# Editing a nanobody against a Sphingomonas DUF2147 protein

The target is a DUF2147 domain-containing protein from Sphingomonas, or possibly one domain of it. Its site spans helix, strand and loop, mixing acidic and basic side chains with hydrophobic ones. All structures and binding effects here are computed, not measured.

Target sequence: MRVWSGIVAALGMAVALPASAFAPGVSPAGLWLSPHSNVAVRTAPCGARLCGWVVWASPAARADAKDGGVERLLGTELLENYAADGSGAWTGTVFVPDMGRRFASRIDLPNADTLRIRGCLWGGMLCRSQNWSRIAQVPHG

Starting nanobody: QVQLQESGGGLVQAGGSLRLSCAVSGITSRYVIYYWYRQAPGKQRELVAIITSDDDTAYADSAKGRFTISRDNTKNTVYLQMDNLKPEDTAVYYCNAERRAVHYWGQGTQVTVSS

Folding the sequences together gives this model.
């Protein structure tokens, strides 16, 4: 009787195969949706670094960017020149359009579908993080 | 044009308290970072406290636990509450606003803490 095969397969798919979910296609490159689902960024190699550009934004996000001095949010580079730091993370610069300001930044992947972007002010005195979700397609709209 | 005006400085005995105010005008953007800096005679200007438009705060080690930065949006005013003052807190205190990476400074207000 095959009662345990169904249970093992379900557990194996959900729990037992995290390594195959990371090999070797787990990378910070891809399409990412902001926590409020109002901006999407494509990340990709830019030389030996990692960069990210806006590929979609809601009308409200575009208006906020304009208030920060960014007239064209689409195509704007948000994630600038991130280098691997040897710890499983990348360090670089994040541009925040609605503030019109750059921050020293670190990104990592808490899991294969989450890009955690940390930005810090004044040498780390004040830091904030956001969790961006991996998506398969640029949002429509 | 952006203008910042500090007030609330003065002479106080050690262990006392002061509340500094910074009246802000001419800023129309909602995303501004506010700072308090201080400069003692013969020393470089140093950061004391930070507050963002989302009310996130940070403090220099010398200020932690004694100073509190806050703001009132309805009055366009930033505050620095200074408690348990020490003679080494004697300095000119400056308000600073940062919008779109441009910094605007007030004229400063003198704080003198006597022993």
């Amino acid at each position: 009787m095959r009662v345990w095969s169904g249970i093992v397969a379900a557990l194996g798919m959900a729990v037992a195969l995290p390594a195959s979910a990371f090999a070797p296609g787990v990378s910070p490159a891809g399409l990412w949706l902001s926590p409020h689902s109002n901006v999407a960024v494509r990340t990709a190699p830019c030389g030996a670094r990692l960069c990210g550009w806006v590929v979609w934004a809601s009308p409200a996000a575009r208006a906020d960017a304009k208030d920060g001095g960014v007239e064209r949010l689409l195509g704007t580079e948000l994630l600038e020149n991130y280098a691997a730091d040897g710890s499983g993370a990348w360090t670089g610069t994040v541009f925040v359009p609605d503030m019109g300001r750059r921050f020293a930044s670190r990104i990592d992947l808490p899991n294969a579908d989450t890009l955690r972007i940390r930005g810090c002010l004044w040498g780390g005195m004040l830091c904030r993080s956001q969790n961006w979700s991996r998506i398969a397609q640029v949002p429509h709209g | 044009q952006v203008q910042l005006q500090e007030s609330g400085g003065g002479l106080v005995q050690a262990g006392g308290s002061l509340r500094l105010s910074c009246a802000v005008s001419g800023i129309t953007s909602r995303y501004v970072i506010y700072y308090w800096y201080r400069q003692a005679p013969g020393k470089q200007r140093e950061l004391v406290a930070i507050i963002t438009s989302d009310d996130d705060t940070a403090y220099a080690d010398s200020a932690k636990g004694r100073f509190t930065i806050s703001r009132d949006n309805t009055k366009n005013t930033v505050y620095l509450q200074m408690d348990n003052l020490k003679p080494e807190d004697t300095a000119v205190y400056y308000c600073n606003a940062e919008r779109r990476a441009v910094h605007y400074w007030g004229q400063g207000t003198q704080v003198t803490v006597s022993s």

Numbering is sequential along each chain, with no antibody scheme. Every variant edits the binder and is compared with the parent sequence, the best design up to that point.

Variant 1. The edit is D to E at position 54, in CDR2, where the aspartate has no steady target contact. Predicted affinity improves on the starting design. The glutamate has no steady partner either, but binder Y31 gains a hydrogen bond to target D98, and binder I33 now rests against target R101. Any benefit seems indirect. E54 is carried forward.

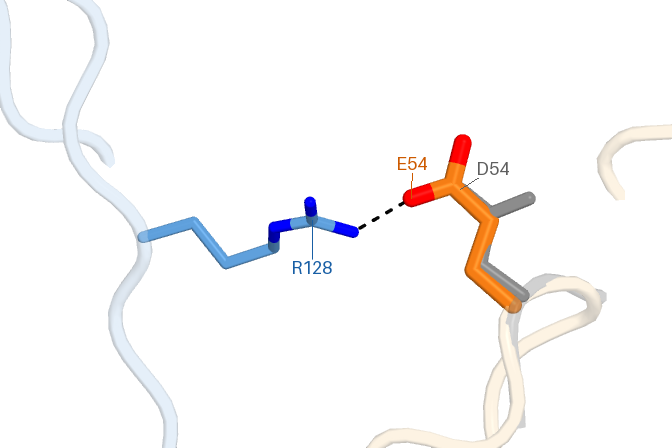
D to E at position 54 near target R128, with the old side chain gray, the new one orange and target residues blue. Only one of the repeated predictions is pictured each time, with dashes for its possible hydrogen bonds; the text follows the consensus of the predictions, so the two can differ.

Variant 2. This pairs S to Y at position 29, in CDR1, with R to Q at position 100, in CDR3. In the parent, S29 has no steady contact, while R100 hydrogen-bonds to the backbone of target K66 and D67 and lies against G68 and G69. For this variant, computed affinity declines. The tyrosine finds no partner, the glutamine keeps only target G68, and binder R99 loses its salt bridge to target D67. Losing arginine's reach may matter, though neither edit is isolated.

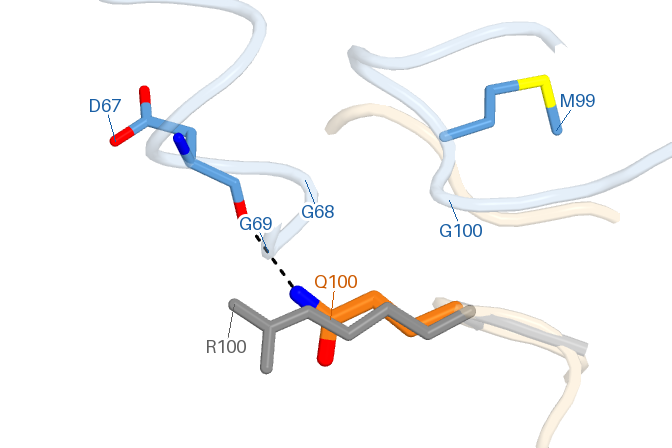
R to Q at position 100 near target D67, G68 and G69, with the old binder laid onto the new pose.

Variant 3. The edit is Y to F at position 31, in CDR1. The tyrosine hydrogen-bonds to target D98 and sits against D98 and M99. Predicted binding strength seems lower than the parent's. Phenylalanine touches target R2, D98 and M99 but cannot form the hydrogen bond, a plausible cost in this parent. Binder I33 also leaves target R101, and binder R99 loses its salt bridge.

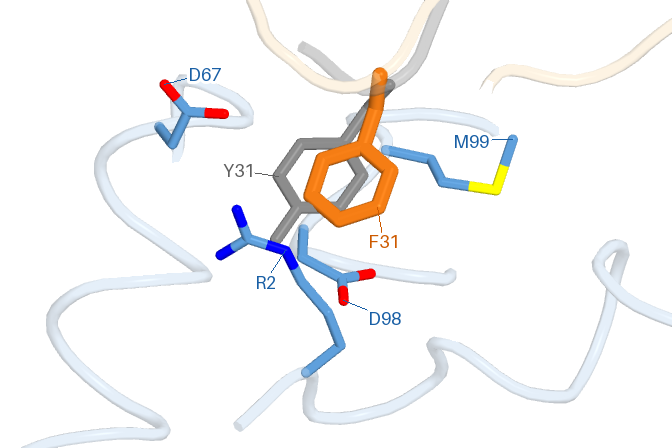
Y to F at position 31 near target R2, D98 and M99, with the old binder laid onto the new pose.

Variant 4. Next is Y to S at position 31, replacing the same tyrosine against target D98 and M99. With serine in place, the target is predicted to be engaged less well. Serine hydrogen-bonds to target R2 and the D98 backbone and touches M99, but the same I33 and R99 contacts disappear from the binder. A hydroxyl alone seems insufficient, so side-chain size may count too.

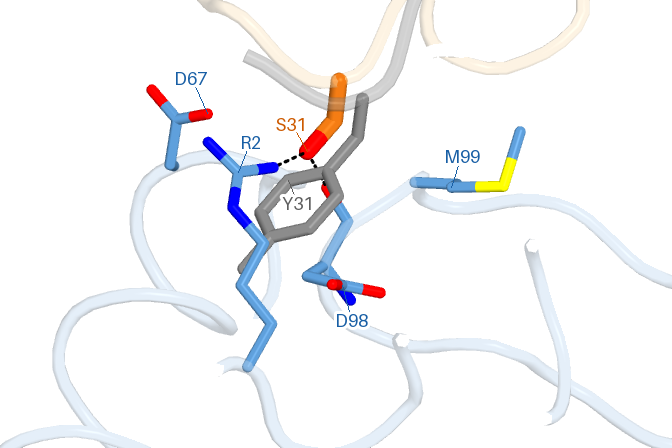
Y to S at position 31 near target R2, D98 and M99, with the old binder laid onto the new pose.

Variant 5. The edit is I to W at position 33, a CDR1 residue nestled against target M99, R101 and L121. Under this edit, modelled affinity goes down sharply. The complex can no longer be placed with confidence. Tryptophan is probably too bulky for the space isoleucine fills.

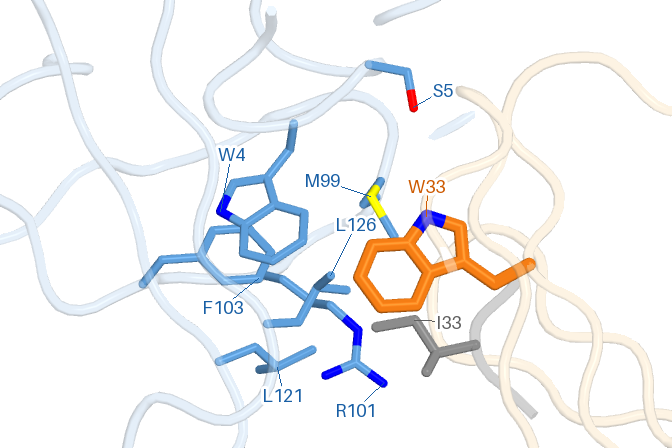
I to W at position 33, with target M99, R101, F103 and L121.

Variant 6. The edit is S to P at position 53, where the CDR2 serine makes no lasting contact. The affinity prediction is an improvement over the parent sequence. Proline meets target M99, while binder Y31 gives up its hydrogen bond to target D98. The ring likely offers methionine a nonpolar surface and may stiffen the loop. P53 joins the parent.

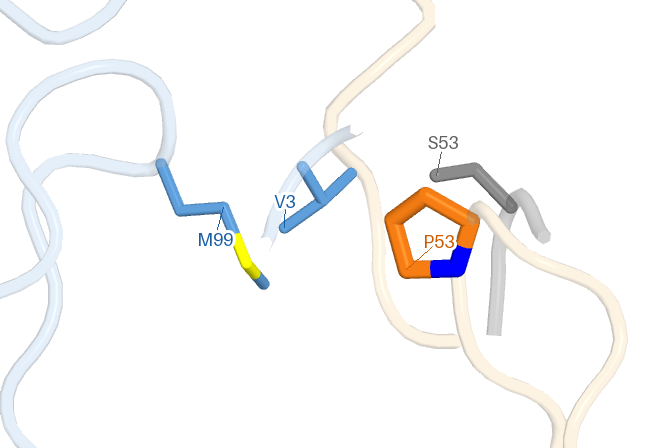
S to P at position 53, with target V3 and M99.

Variant 7. This combines Y to F at position 31 with I to V at position 50, in CDR2. Y31 lies against target D98 and M99, and I50 against target W122. For this variant, predicted affinity improves. F31 extends its contacts to target D64 and D67, and V50 touches both L121 and W122. Unlike in variant 3, the tyrosine has no hydrogen bond to lose, which may explain the different result. Credit cannot be divided, and both edits are kept.

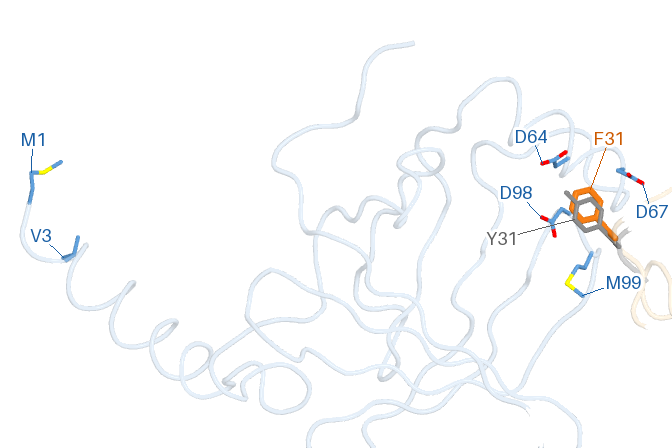
Y to F at position 31, with target D64, D67, D98 and M99.

Variant 8. The edits are T to P at position 52 and A to L at position 101. T52 only grazes target L126, and A101 brushes target M99, G100 and R101. Computed binding strength seems far lower than the parent's. The proline meets target L126 and the leucine target R101, but binder I33 loses target R101 and F103, and binder V50 loses L121. Either edit could be shifting the binder off its existing contacts.

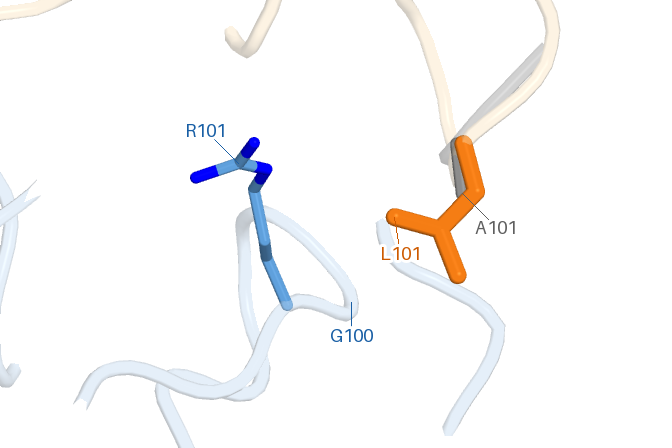
A to L at position 101 near target G100 and R101, with the old binder laid onto the new pose.

Variant 9. The edit is P to G at position 53, removing the ring that rests on target M99. With glycine in place, the target is predicted to be engaged much less well. Glycine makes no steady contact, binder I33 trades target R101 and F103 for L121, and binder V50 loses L121. Together with variant 6, this suggests that proline's packing, rigidity or both help seat the binder.

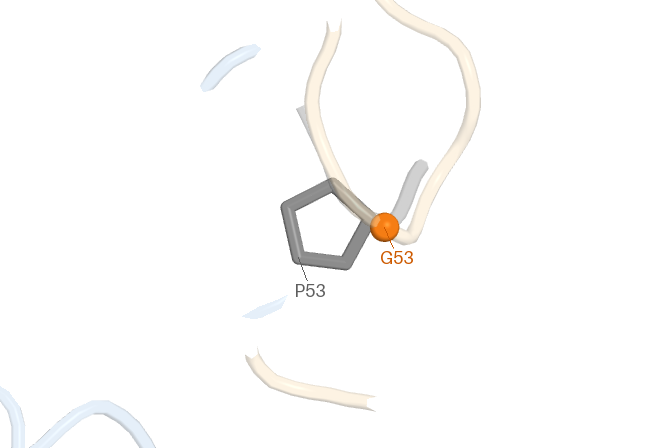
P to G at position 53, with the old binder laid onto the new pose and no target residue close enough to draw.

Variant 10. This pairs S to T at position 29 with D to L at position 56. S29 now hydrogen-bonds to target D67, while D56, in CDR2, touches target L126 and forms a salt bridge with R128. Under these edits, predicted affinity holds about steady. Threonine keeps the hydrogen bond, and leucine lies against target L126 and R128. Binder E54 takes over the R128 salt bridge, perhaps compensating, while binder R99 loses its bonds to target D67. The parent stays unchanged.

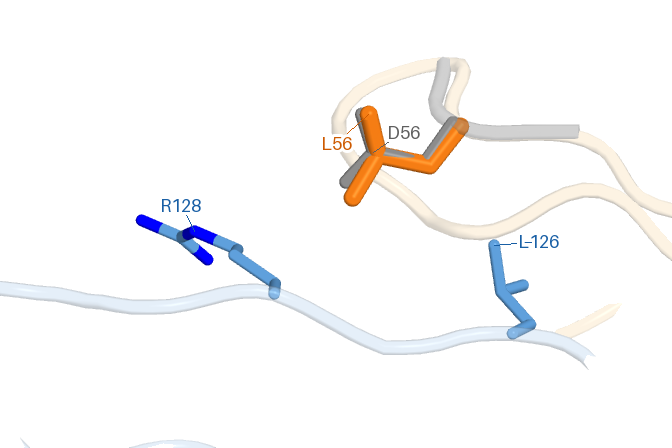
D to L at position 56, with target L126 and R128.

Variant 11. The edits are V to Y at position 50 and E to V at position 98. V50 sits against target L121 and W122, and E98, in CDR3, forms a salt bridge with target R101. The affinity prediction is a steep decline from the parent. No reliable binding arrangement emerges. Crowding by tyrosine, loss of the charge pair or both could be responsible.

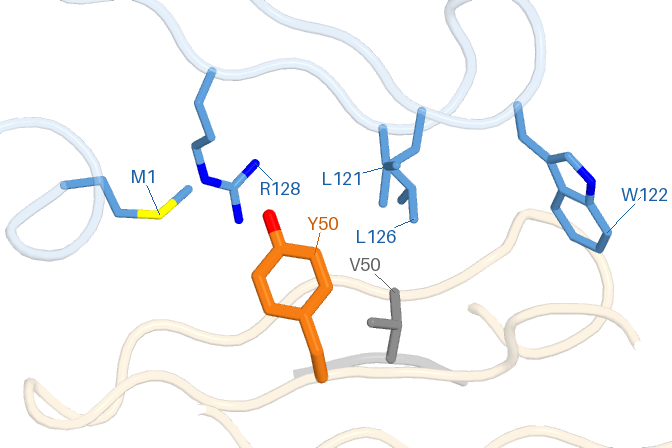
V to Y at position 50, with target L121, W122 and L126.

Variant 12. This combines F to R at position 31 with E to D at position 98. F31 contacts target D64, D67, D98 and M99, and E98 pairs with target R101. For this variant, modelled affinity is roughly unchanged. The arginine touches target M99 and forms a salt bridge with target D98, and the new aspartate keeps the bridge to target R101. Losses elsewhere, including binder R30's bridge to target D64, may offset the new charge pair. Neither edit is kept.

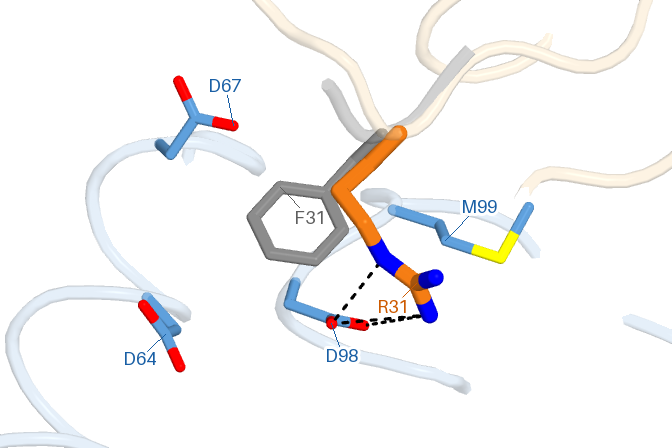
F to R at position 31, with target D64, D67, D98 and M99.

Variant 13. The edits are Y to K at position 35 and E to D at position 54. Y35 has only marginal contact with target R101, and E54 now lies against target R128. Predicted binding strength seems much lower than the parent's. The lysine touches target W122 and the aspartate target V3, while binder I33 and V50 lose the same contacts as in variant 8. Putting a charge beside the hydrophobic patch may disturb the fit, but the edits are not separated here.

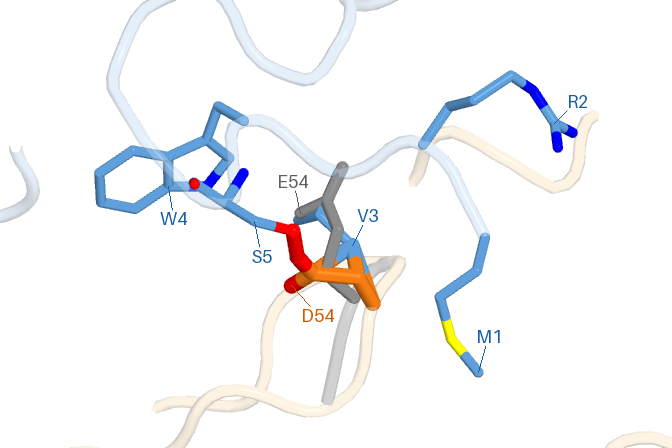
E to D at position 54 near target R2, V3 and W4, with the old binder laid onto the new pose.

Variant 14. The edit is R to P at position 100. Besides its contacts with target K66 through G69, the arginine makes a backbone-to-backbone hydrogen bond with target M99. With proline in place, the target is predicted to be engaged far worse. The model cannot settle on a trustworthy complex. Proline lacks both arginine's side-chain donors and a backbone NH, so it probably undoes this anchor.

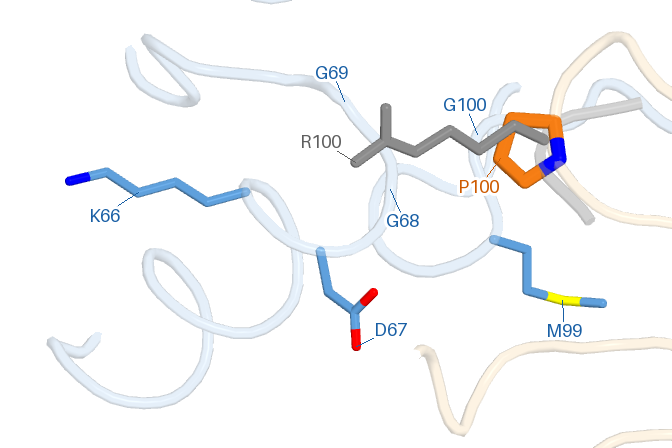
R to P at position 100 near target K66 to G69 and M99, with the variant laid onto the earlier design's pose.

Variant 15. The edit is E to Q at position 98, replacing the salt-bridge partner of target R101. Under this edit, computed affinity drops steeply. The binder's placement becomes uncertain. Glutamine has nearly glutamate's shape, so the missing charge is the likely cause, consistent with aspartate being tolerated in variant 12.

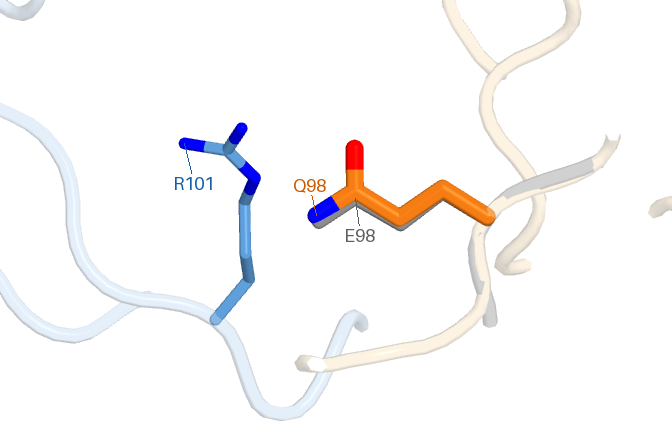
E to Q at position 98 near target R101, with the variant laid onto the earlier design's pose.

Variant 16. The edit is E to D at position 54 alone, shortening the side chain that touches target R128. The affinity prediction shows no real departure from the parent, which is retained. Aspartate forms salt bridges with target R2 and R128. This points toward the lysine, alone or in combination, as the problem in variant 13. It also suggests that glutamate's advantage in variant 1 depends on the surrounding sequence.

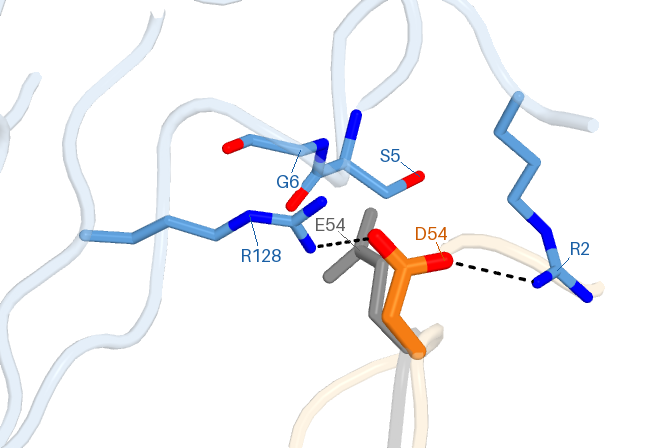
E to D at position 54 near target R2 and R128, with the old binder laid onto the new pose.

Variant 17. This pairs D to I at position 56 with R to I at position 100. D56 contacts target L126 and R128, and R100 grips the backbone of target K66 and D67. For this variant, predicted affinity declines sharply. No dependable pose results. Since position 56 accepts leucine in variant 10, losing the arginine is the likelier cause, though it is not isolated.

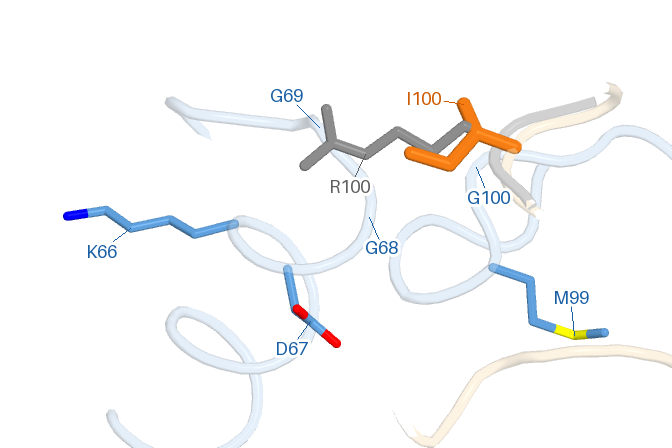
R to I at position 100, with target K66, D67, G68 and G69.

The best design overall is variant 7, carrying F31, V50, P53 and E54. It is predicted to bind far better than the starting nanobody, and its interface is modelled with confidence.

Final sequence: QVQLQESGGGLVQAGGSLRLSCAVSGITSRFVIYYWYRQAPGKQRELVAVITPEDDTAYADSAKGRFTISRDNTKNTVYLQMDNLKPEDTAVYYCNAERRAVHYWGQGTQVTVSS

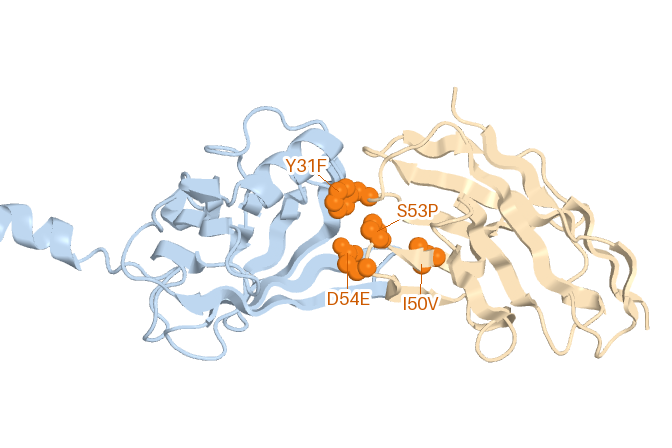
The final complex, with the target pale blue, the binder pale orange and side chains that differ from the start as orange spheres.

The predictions favor a binder with charged anchors around compact hydrophobic contacts. Position 98 needs an acid facing target R101, and position 100 does best as arginine, bonding to the target backbone at K66 and D67. Binder S29, R30 and R99 add polar contacts with target D64 and D67. The nonpolar contacts favor isoleucine at 33 against target M99 and F103, proline at 53 against M99, and a small branched residue at 50 against L121 and W122.

There is more latitude at position 31, which suits a large side chain whose best identity depends on its neighbors, and at 54 and 56, where one acid may be enough for target R128. The predictions argue against neutralizing position 98, replacing R100, putting tryptophan at 33 or glycine at 53, and adding contacts at the expense of those I33 and V50 already make.